Side-chain substitutions in a minibinder against a Pseudomonas TolC family protein

The target is a TolC family protein from Pseudomonas: MYVLATTYWIYLTLSQTTLPTAVSPTRRTWPAWARQAYLQVTNGMSQYQALKQALNSSQINLDAVTHGFAAGSRINTDVLDAQQKVTDTQQRLAQQRYAILMAQLHLLASTGNLSDARLRDISHTLN

The starting design is an 84-residue minibinder: SERLALLKKALELFKAAVEAPDFDTGLEAASEGFLTLIEALALEEEDADSEEQRETLEEAFETGIEANIKLLKEFAEEEAENNQ

Modelled complex:
Amino acid sequence: MYVLATTYWIYLTLSQTTLPTAVSPTRRTWPAWARQAYLQVTNGMSQYQALKQALNSSQINLDAVTHGFAAGSRINTDVLDAQQKVTDTQQRLAQQRYAILMAQLHLLASTGNLSDARLRDISHTLN
Amino acid sequence: SERLALLKKALELFKAAVEAPDFDTGLEAASEGFLTLIEALALEEEDADSEEQRETLEEAFETGIEANIKLLKEFAEEEAENNQ
């Protein structure tokens, strides 16, 4: 693996105050680059799953507040606040989805296996 | 070998991501494939020169890139819909 990819992974993992407990003891014998890459992917996926759960919870809350409004137990601002929470969570989830994909592509490119044709495809998709 | 088995597993996960029916299923399969690929590359094996291992590694990388490009296209389409 390339030195630049290893340095990038080290920097990203230093932003965490605790390591995920899902890393098994057998993974402690891996090279440092592999442990750090694995942790970044698992941390990114954990945040993605947490945002999916937060979105589901915010949607359930919006439904409950909307029913309360229809029944007269909630005011219109309660509905608007719940809708804003759903929208904010949707935006965060979209950002996390993109970050996961870009991190994975960056690592694949850093191994020298990304062809010029595929790189142009990625550029056109993002433009 | 253990590495070859992991490379084949990673390839199957990337194929599942390419064929996934929705974005979230595809992203989860691609990420699991990438985790499996990291595990395979972390192994210290003396037979890294085998033709089958090299071919499987190349196919796993190419399929992984294909899966990520597909998911990016789906993400871009979703963003266009959100922009009305």
């Amino acid at each position: 693996m390339y030195v630049l990819a290893t340095t990038y992974w080290i920097y990203l993992t230093l932003s965490q105050t605790t390591l995920p407990t899902a890393v098994s003891p057998t993974r402690r014998t891996w090279p440092a680059w592999a442990r750090q890459a694995y942790l970044q992917v698992t941390n990114g996926m954990s945040q993605y799953q947490a945002l999916k759960q937060a979105l589901n919870s915010s949607q359930i809350n919006l439904d409950a507040v909307t029913h309360g409004f229809a029944a007269g137990s909630r005011i219109n601002t309660d509905v608007l606040d719940a809708q804003q929470k759903v929208t904010d969570t949707q935006q965060r989830l979209a950002q996390q989805r993109y970050a996961i994909l870009m991190a994975q592509l960056h690592l694949l490119a850093s191994t020298g296996n990304l062809s010029d044709a595929r790189l142009r495809d990625i550029s056109h998709t993002l433009n | 070998s253990e590495r070859l088995a992991l490379l084949k597993k990673a390839l199957e996960l990337f194929k599942a991501a390419v064929e996934a029916p929705d974005f979230d299923t595809g992203l989860e399969a691609a990420s699991e494939g990438f985790l499996t690929l990291i595990e395979a590359l972390a192994l210290e094996e003396e037979d890294a020169d085998s033709e089958e291992q090299r071919e499987t590694l190349e196919e796993a990388f190419e399929t992984g890139i294909e899966a990520n490009i597909k998911l990016l296209k789906e993400f871009a389409e979703e963003e266009a819909e959100n922009n009305q």

All structures and binding outcomes described here are computed predictions, not laboratory measurements.

The first variant is I38→M, in the binder's second helix, where isoleucine rests against the target's A34, A37 and Y38. For this binder, the substitution is predicted to help binding, and the variant becomes the working design. In a shifted pose, methionine gives up target A37 but reaches W30 and L107, probably because it is longer and more flexible.

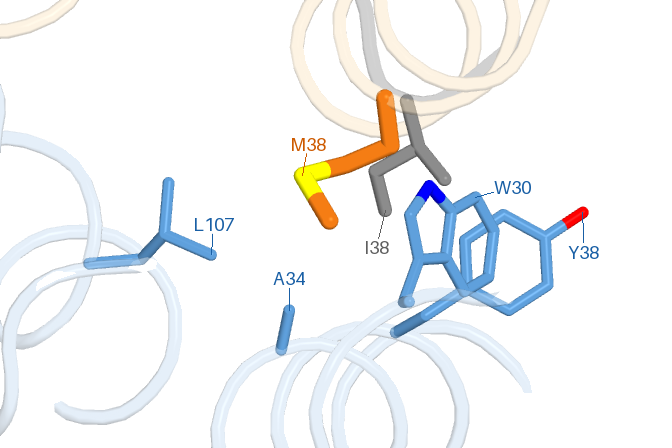
I38→M, with the old side chain in gray, the new one in orange, and target W30, A34, Y38 and L107 in blue. These views use one predicted model apiece and draw its polar contacts as dashes; the text goes by what most predictions agree on, which may be fewer bonds.

A48→P + F75→N changes a loop alanine with no lasting target contact and a third-helix phenylalanine that lies against target A94, R97 and Y98. With the pair introduced, predicted affinity rises, and both are kept. The binder repositions, and its N75 hydrogen-bonds to the backbone of target A94 while still touching R97. That bond may help, or proline may stiffen the loop, but the effects cannot be separated.

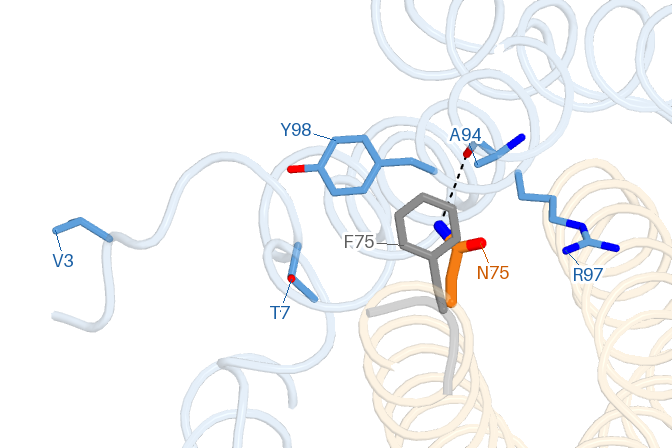
F75→N beside target A94, R97 and Y98.

F34→T replaces a second-helix ring that sits among target A37, V41, Q104, L107 and L108. Incorporating it is expected to reduce affinity sharply, so it is dropped. The pose moves, and threonine reaches only Q104 and L107. A small polar side chain probably leaves this largely hydrophobic patch underfilled.

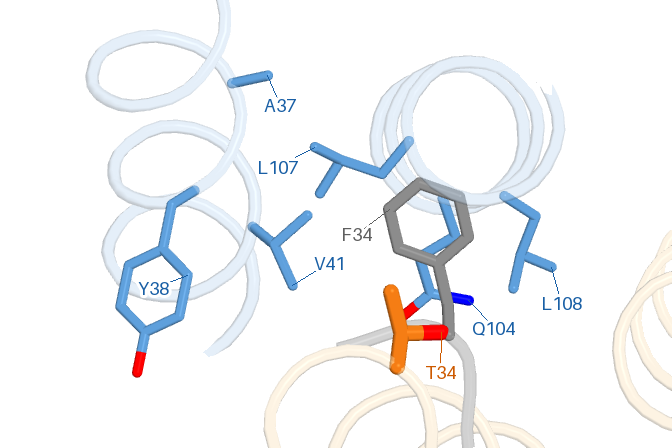
F34→T among target A37, V41, Q104, L107 and L108.

F34→S puts serine in place of the same ring, on the same patch. Relative to the working design, this variant is predicted to bind far worse, and F34 stays. Serine only grazes target Q104 and L107, again suggesting that a short hydroxyl side chain cannot supply the ring's packing.

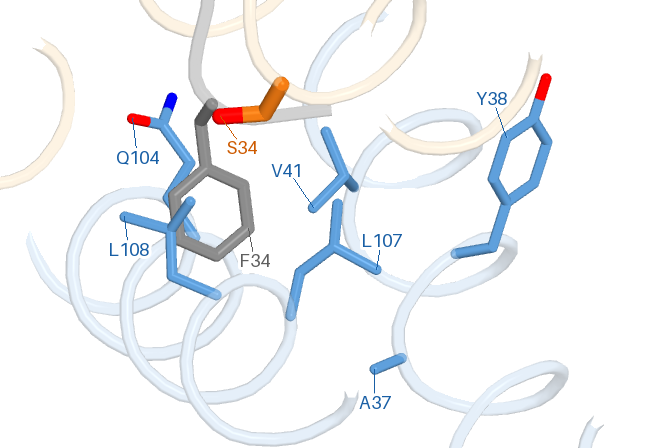
F34→S among target A37, V41, Q104, L107 and L108.

E79→V alters a glutamate late in the third helix that leans on target A94. For this binder, the substitution improves modelled binding and is carried forward. Valine itself hardly reaches A94, so its contacts do not explain the gain. The pose changes, bringing binder A42 against target R27, and the benefit may be indirect.

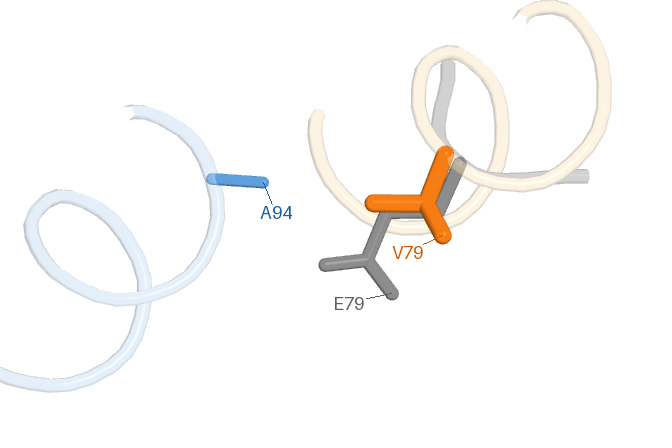
E79→V next to target A94.

F34→T is next made in the design carrying V79, where the ring contacts target V41, Q104, L107 and L108. With threonine introduced, computed affinity falls, and the working design is unchanged. Only Q104 and L107 remain within reach, and a backbone hydrogen bond between binder A42 and target R28 disappears as the pose moves. Lost hydrophobic packing is again the likely cost.

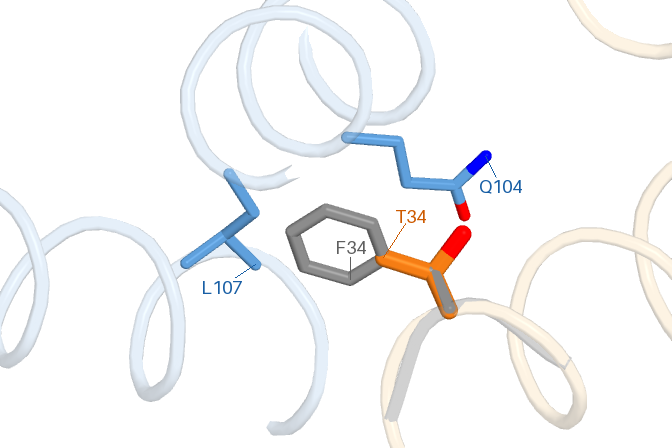
F34→T beside target Q104 and L107.

F23→E + D24→Q + L27→W + E78→W reworks one end of the interface. Binder F23 lies against target R97 and L101, and binder L27 against M45, Y48, I100 and L101. The binder's D24 and E78 both form salt bridges with target R97, and D24 also meets Y48 and K52. Incorporating the set is predicted to reduce affinity greatly, and it is discarded. No reliable pose emerges, so the new contacts are unknown. Removing the salt bridges, putting a charge in a hydrophobic spot and adding bulky rings could all contribute.

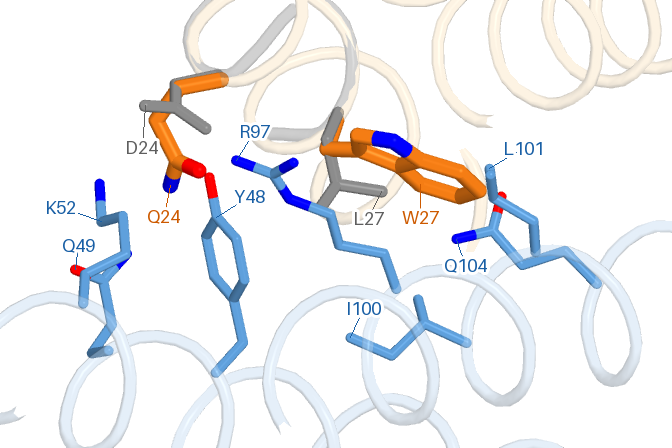
L27→W and D24→Q laid onto the earlier pose, near target Y48, K52, R97, I100 and L101.

F34→T + M38→I + A60→V + F61→R spans the second and third helices. Binder F34 sits on the patch around target Q104, and M38 touches target W30, A34, Y38 and L107. Binder A60 has no stable contact, while F61 rests on target L108 and T111. Relative to the working design, the combination is predicted to bind better, and all four substitutions are adopted.

In the new pose, T34 touches target Q104, and the restored I38 fits against A34, A37, Y38 and L107. V60 grazes target L108, R61 lies along L108 and G112, and the binder's first helix now reaches L108 through F14. Threonine alone was unfavorable at position 34, and isoleucine earlier ranked below methionine at 38, so their value seems to depend on context. Repacking around target L108 may compensate for the missing ring, though no single substitution can take the credit.

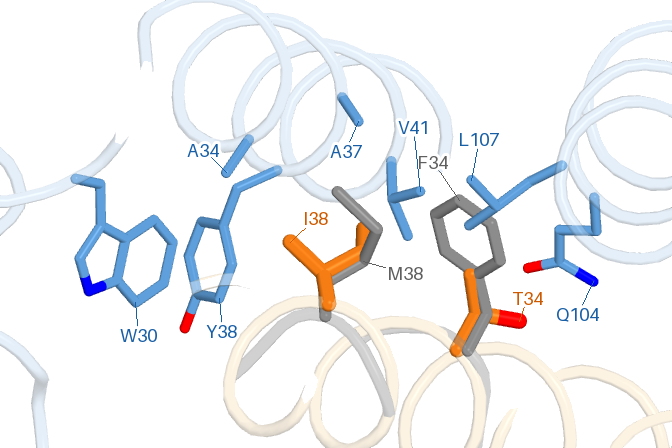
M38→I and F34→T with target W30, A34, A37, Y38, Q104 and L107.

L27→V + L72→S shortens two binder leucines, the first touching target M45, Y48 and L101, the second Y98 and L101. For this binder, the pair is about neutral for predicted binding and is not kept. Valine loses L101, and serine only brushes its neighbors. New hydrogen bonds, from binder S31 to target Q104 and from binder N68 to the backbone of target L101, may offset the thinner packing.

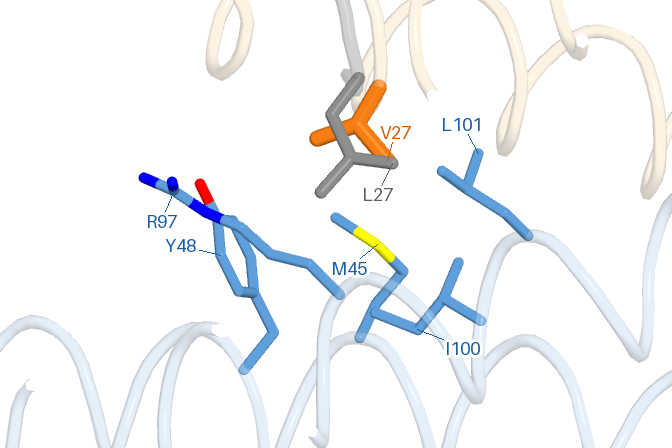
L27→V near target M45, Y48 and L101.

L27→F + E45→T + L57→A + E78→R changes that same L27 along with binder E45 and L57, which lightly touch target R120 and L119 respectively, and E78, which pairs with target R97. With these introduced, modelled affinity falls, and the variant is set aside. Phenylalanine adds contacts with target R97 and I100, but binder R78 now places a positive charge close to R97. Trading attraction for repulsion is a plausible cause, as is the loss of the salt bridge between binder D24 and target K52.

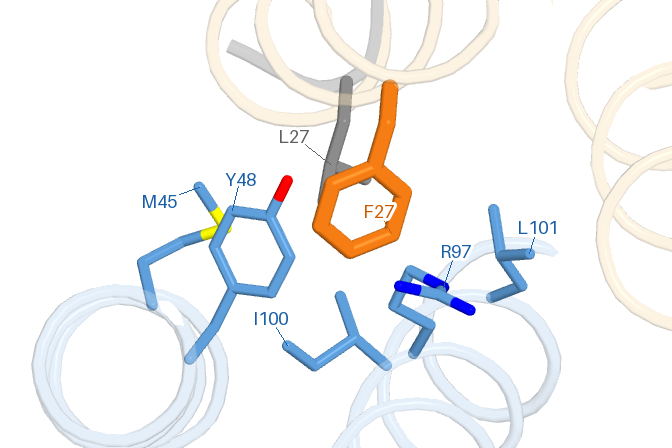
L27→F among target M45, Y48, R97, I100 and L101.

L37→V + R61→D replaces a leucine that skims target L108 and the arginine lying on L108 and G112. Incorporating both is expected to leave affinity about the same, and neither is retained. Valine has no lasting contact, while aspartate hydrogen-bonds to target T111. Position 61 apparently does not require a positive charge, perhaps because a polar contact can stand in for packing.

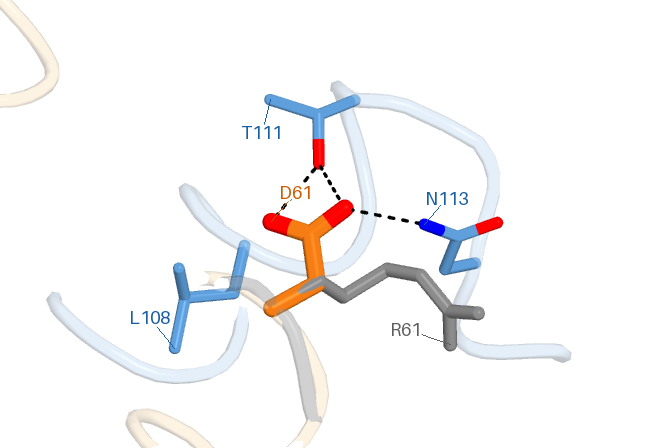
R61→D beside target L108, T111 and N113.

L43→G removes a binder loop side chain that has no regular contact with the target. Relative to the working design, the variant is predicted to bind about equally well, and leucine stays. Glycine makes no lasting contact either, which probably explains the indifference.

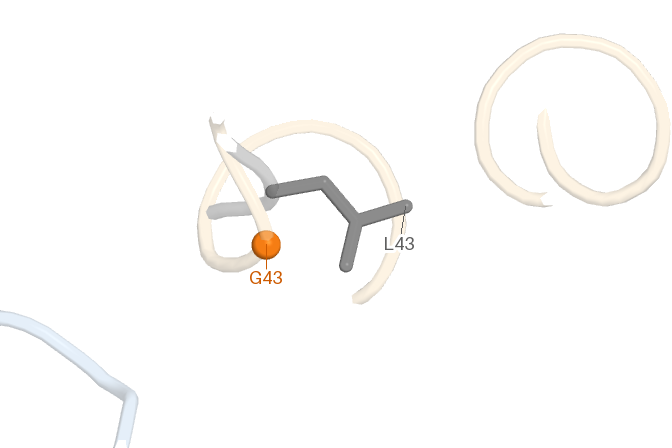
L43→G, with no target residue close enough to show.

R54→V changes a third-helix arginine that also lacks a steady partner on the target. For this binder, the substitution makes little difference to computed binding and is left out. Valine just brushes target R118, probably too lightly to matter.

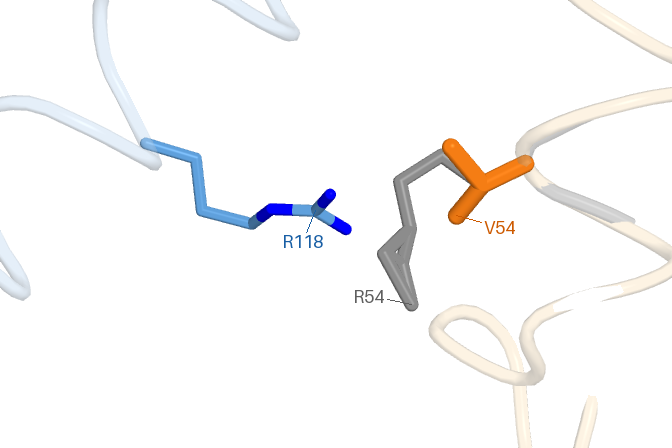
R54→V near target R118.

D24→I replaces the second-helix aspartate that hydrogen-bonds to target Y48 and forms salt bridges with K52 and R97. With isoleucine introduced, predicted affinity falls steeply, so D24 remains. The pose shifts, and isoleucine merely rests against Y48. A hydrocarbon side chain can neither accept a hydrogen bond nor balance the neighboring positive charges, which likely accounts for the loss.

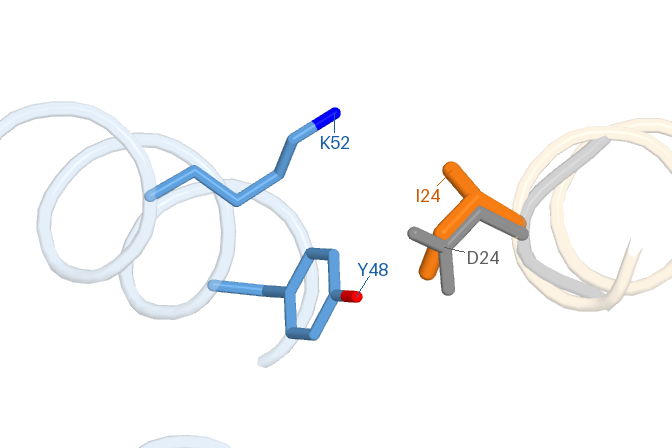
D24→I beside target Y48 and K52.

I38→Y + P48→Q + N68→V + N82→H makes changes across the binder. Its I38 fits against target A34, A37, Y38 and L107, and its P48 grazes D116 and R120. Binder N68 touches target L101 and L105 and hydrogen-bonds to Q104, while binder N82 meets Q90. Incorporating the set is expected to reduce affinity severely, and it is rejected. In a shifted pose, the new tyrosine leaves both target alanines and reaches W30. V68 cannot make the Q104 hydrogen bond, Q48 has no stable contact, and H82 still meets target Q90. An oversized ring and the lost bond are both reasonable suspects.

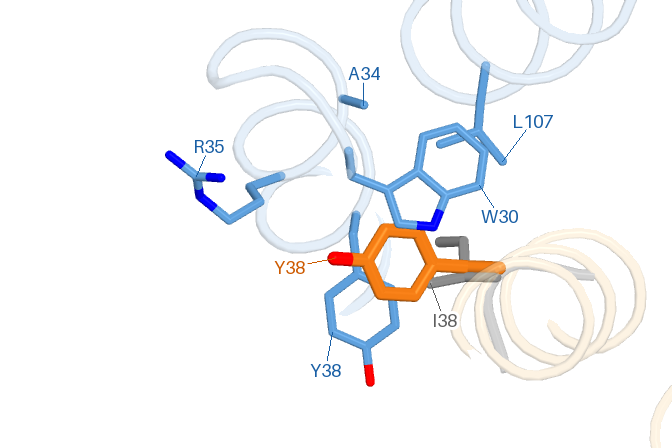
Binder I38→Y among the target's W30, A34, Y38 and L107.

L35→K + P48→A + R61→K + N75→F replaces a leucine set against target Y38, V41 and T42, the loop proline near target D116 and R120, the arginine on target L108 and G112, and the asparagine bonded to target A94. Relative to the working design, this variant is predicted to bind worse and is not adopted. Binder K35 loses target T42, A48 makes no lasting contact, and K61 hydrogen-bonds to the backbone of target T111. F75 lies against target A94, R97 and Y98 without the backbone bond. A charge on the hydrophobic surface around target V41 may be costly, as may undoing the earlier pair at binder positions 48 and 75.

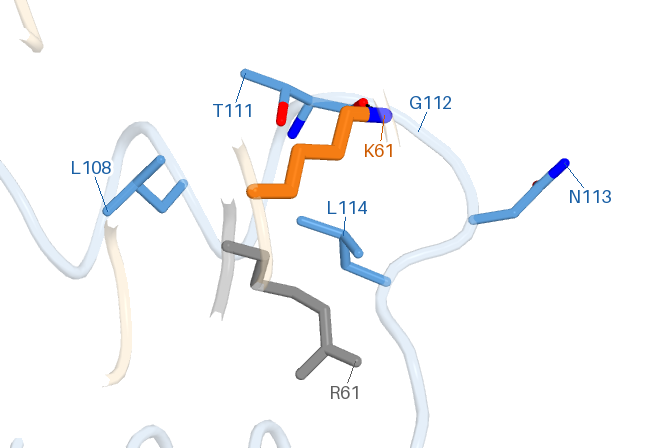
R61→K near target L108, T111 and G112.

The best design overall carries F34→T + A48→P + A60→V + F61→R + F75→N + E79→V. It has a confidently modelled interface and is predicted to bind far better than the start.

Its sequence is: SERLALLKKALELFKAAVEAPDFDTGLEAASEGTLTLIEALALEEEDPDSEEQRETLEEVRETGIEANIKLLKENAEEVAENNQ

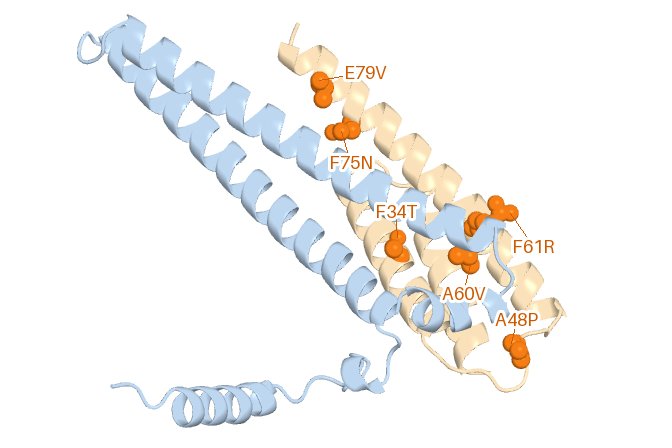
The final complex, with the target in pale blue, the binder in pale orange, and side chains that differ from the start as orange spheres.

Against this target, the predictions favor a hydrophobic face on the binder's second and third helices, with acidic residues at one end. The clearest preference is for aspartate at binder position 24, facing target Y48, K52 and R97. Binder E78 also pairs with R97, while N68 and N75 offer hydrogen bonds to target Q104 and the A94 backbone, although these three were changed only in groups. Binder F23, L27, L35 and I38 supply nonpolar packing, with isoleucine or methionine suiting position 38 depending on its surroundings. Position 34 favors phenylalanine over a small polar residue when changed alone, and accepts threonine alongside the substitutions at 38, 60 and 61.

Binder positions 43 and 54 look tolerant, and 61 may accept either charge. The predictions argue against a hydrophobic replacement for D24 and against shrinking F34 in isolation. More tentatively, since the evidence comes from combined substitutions, they also disfavor a positive charge at 35 or 78 and a bulky aromatic ring at 38.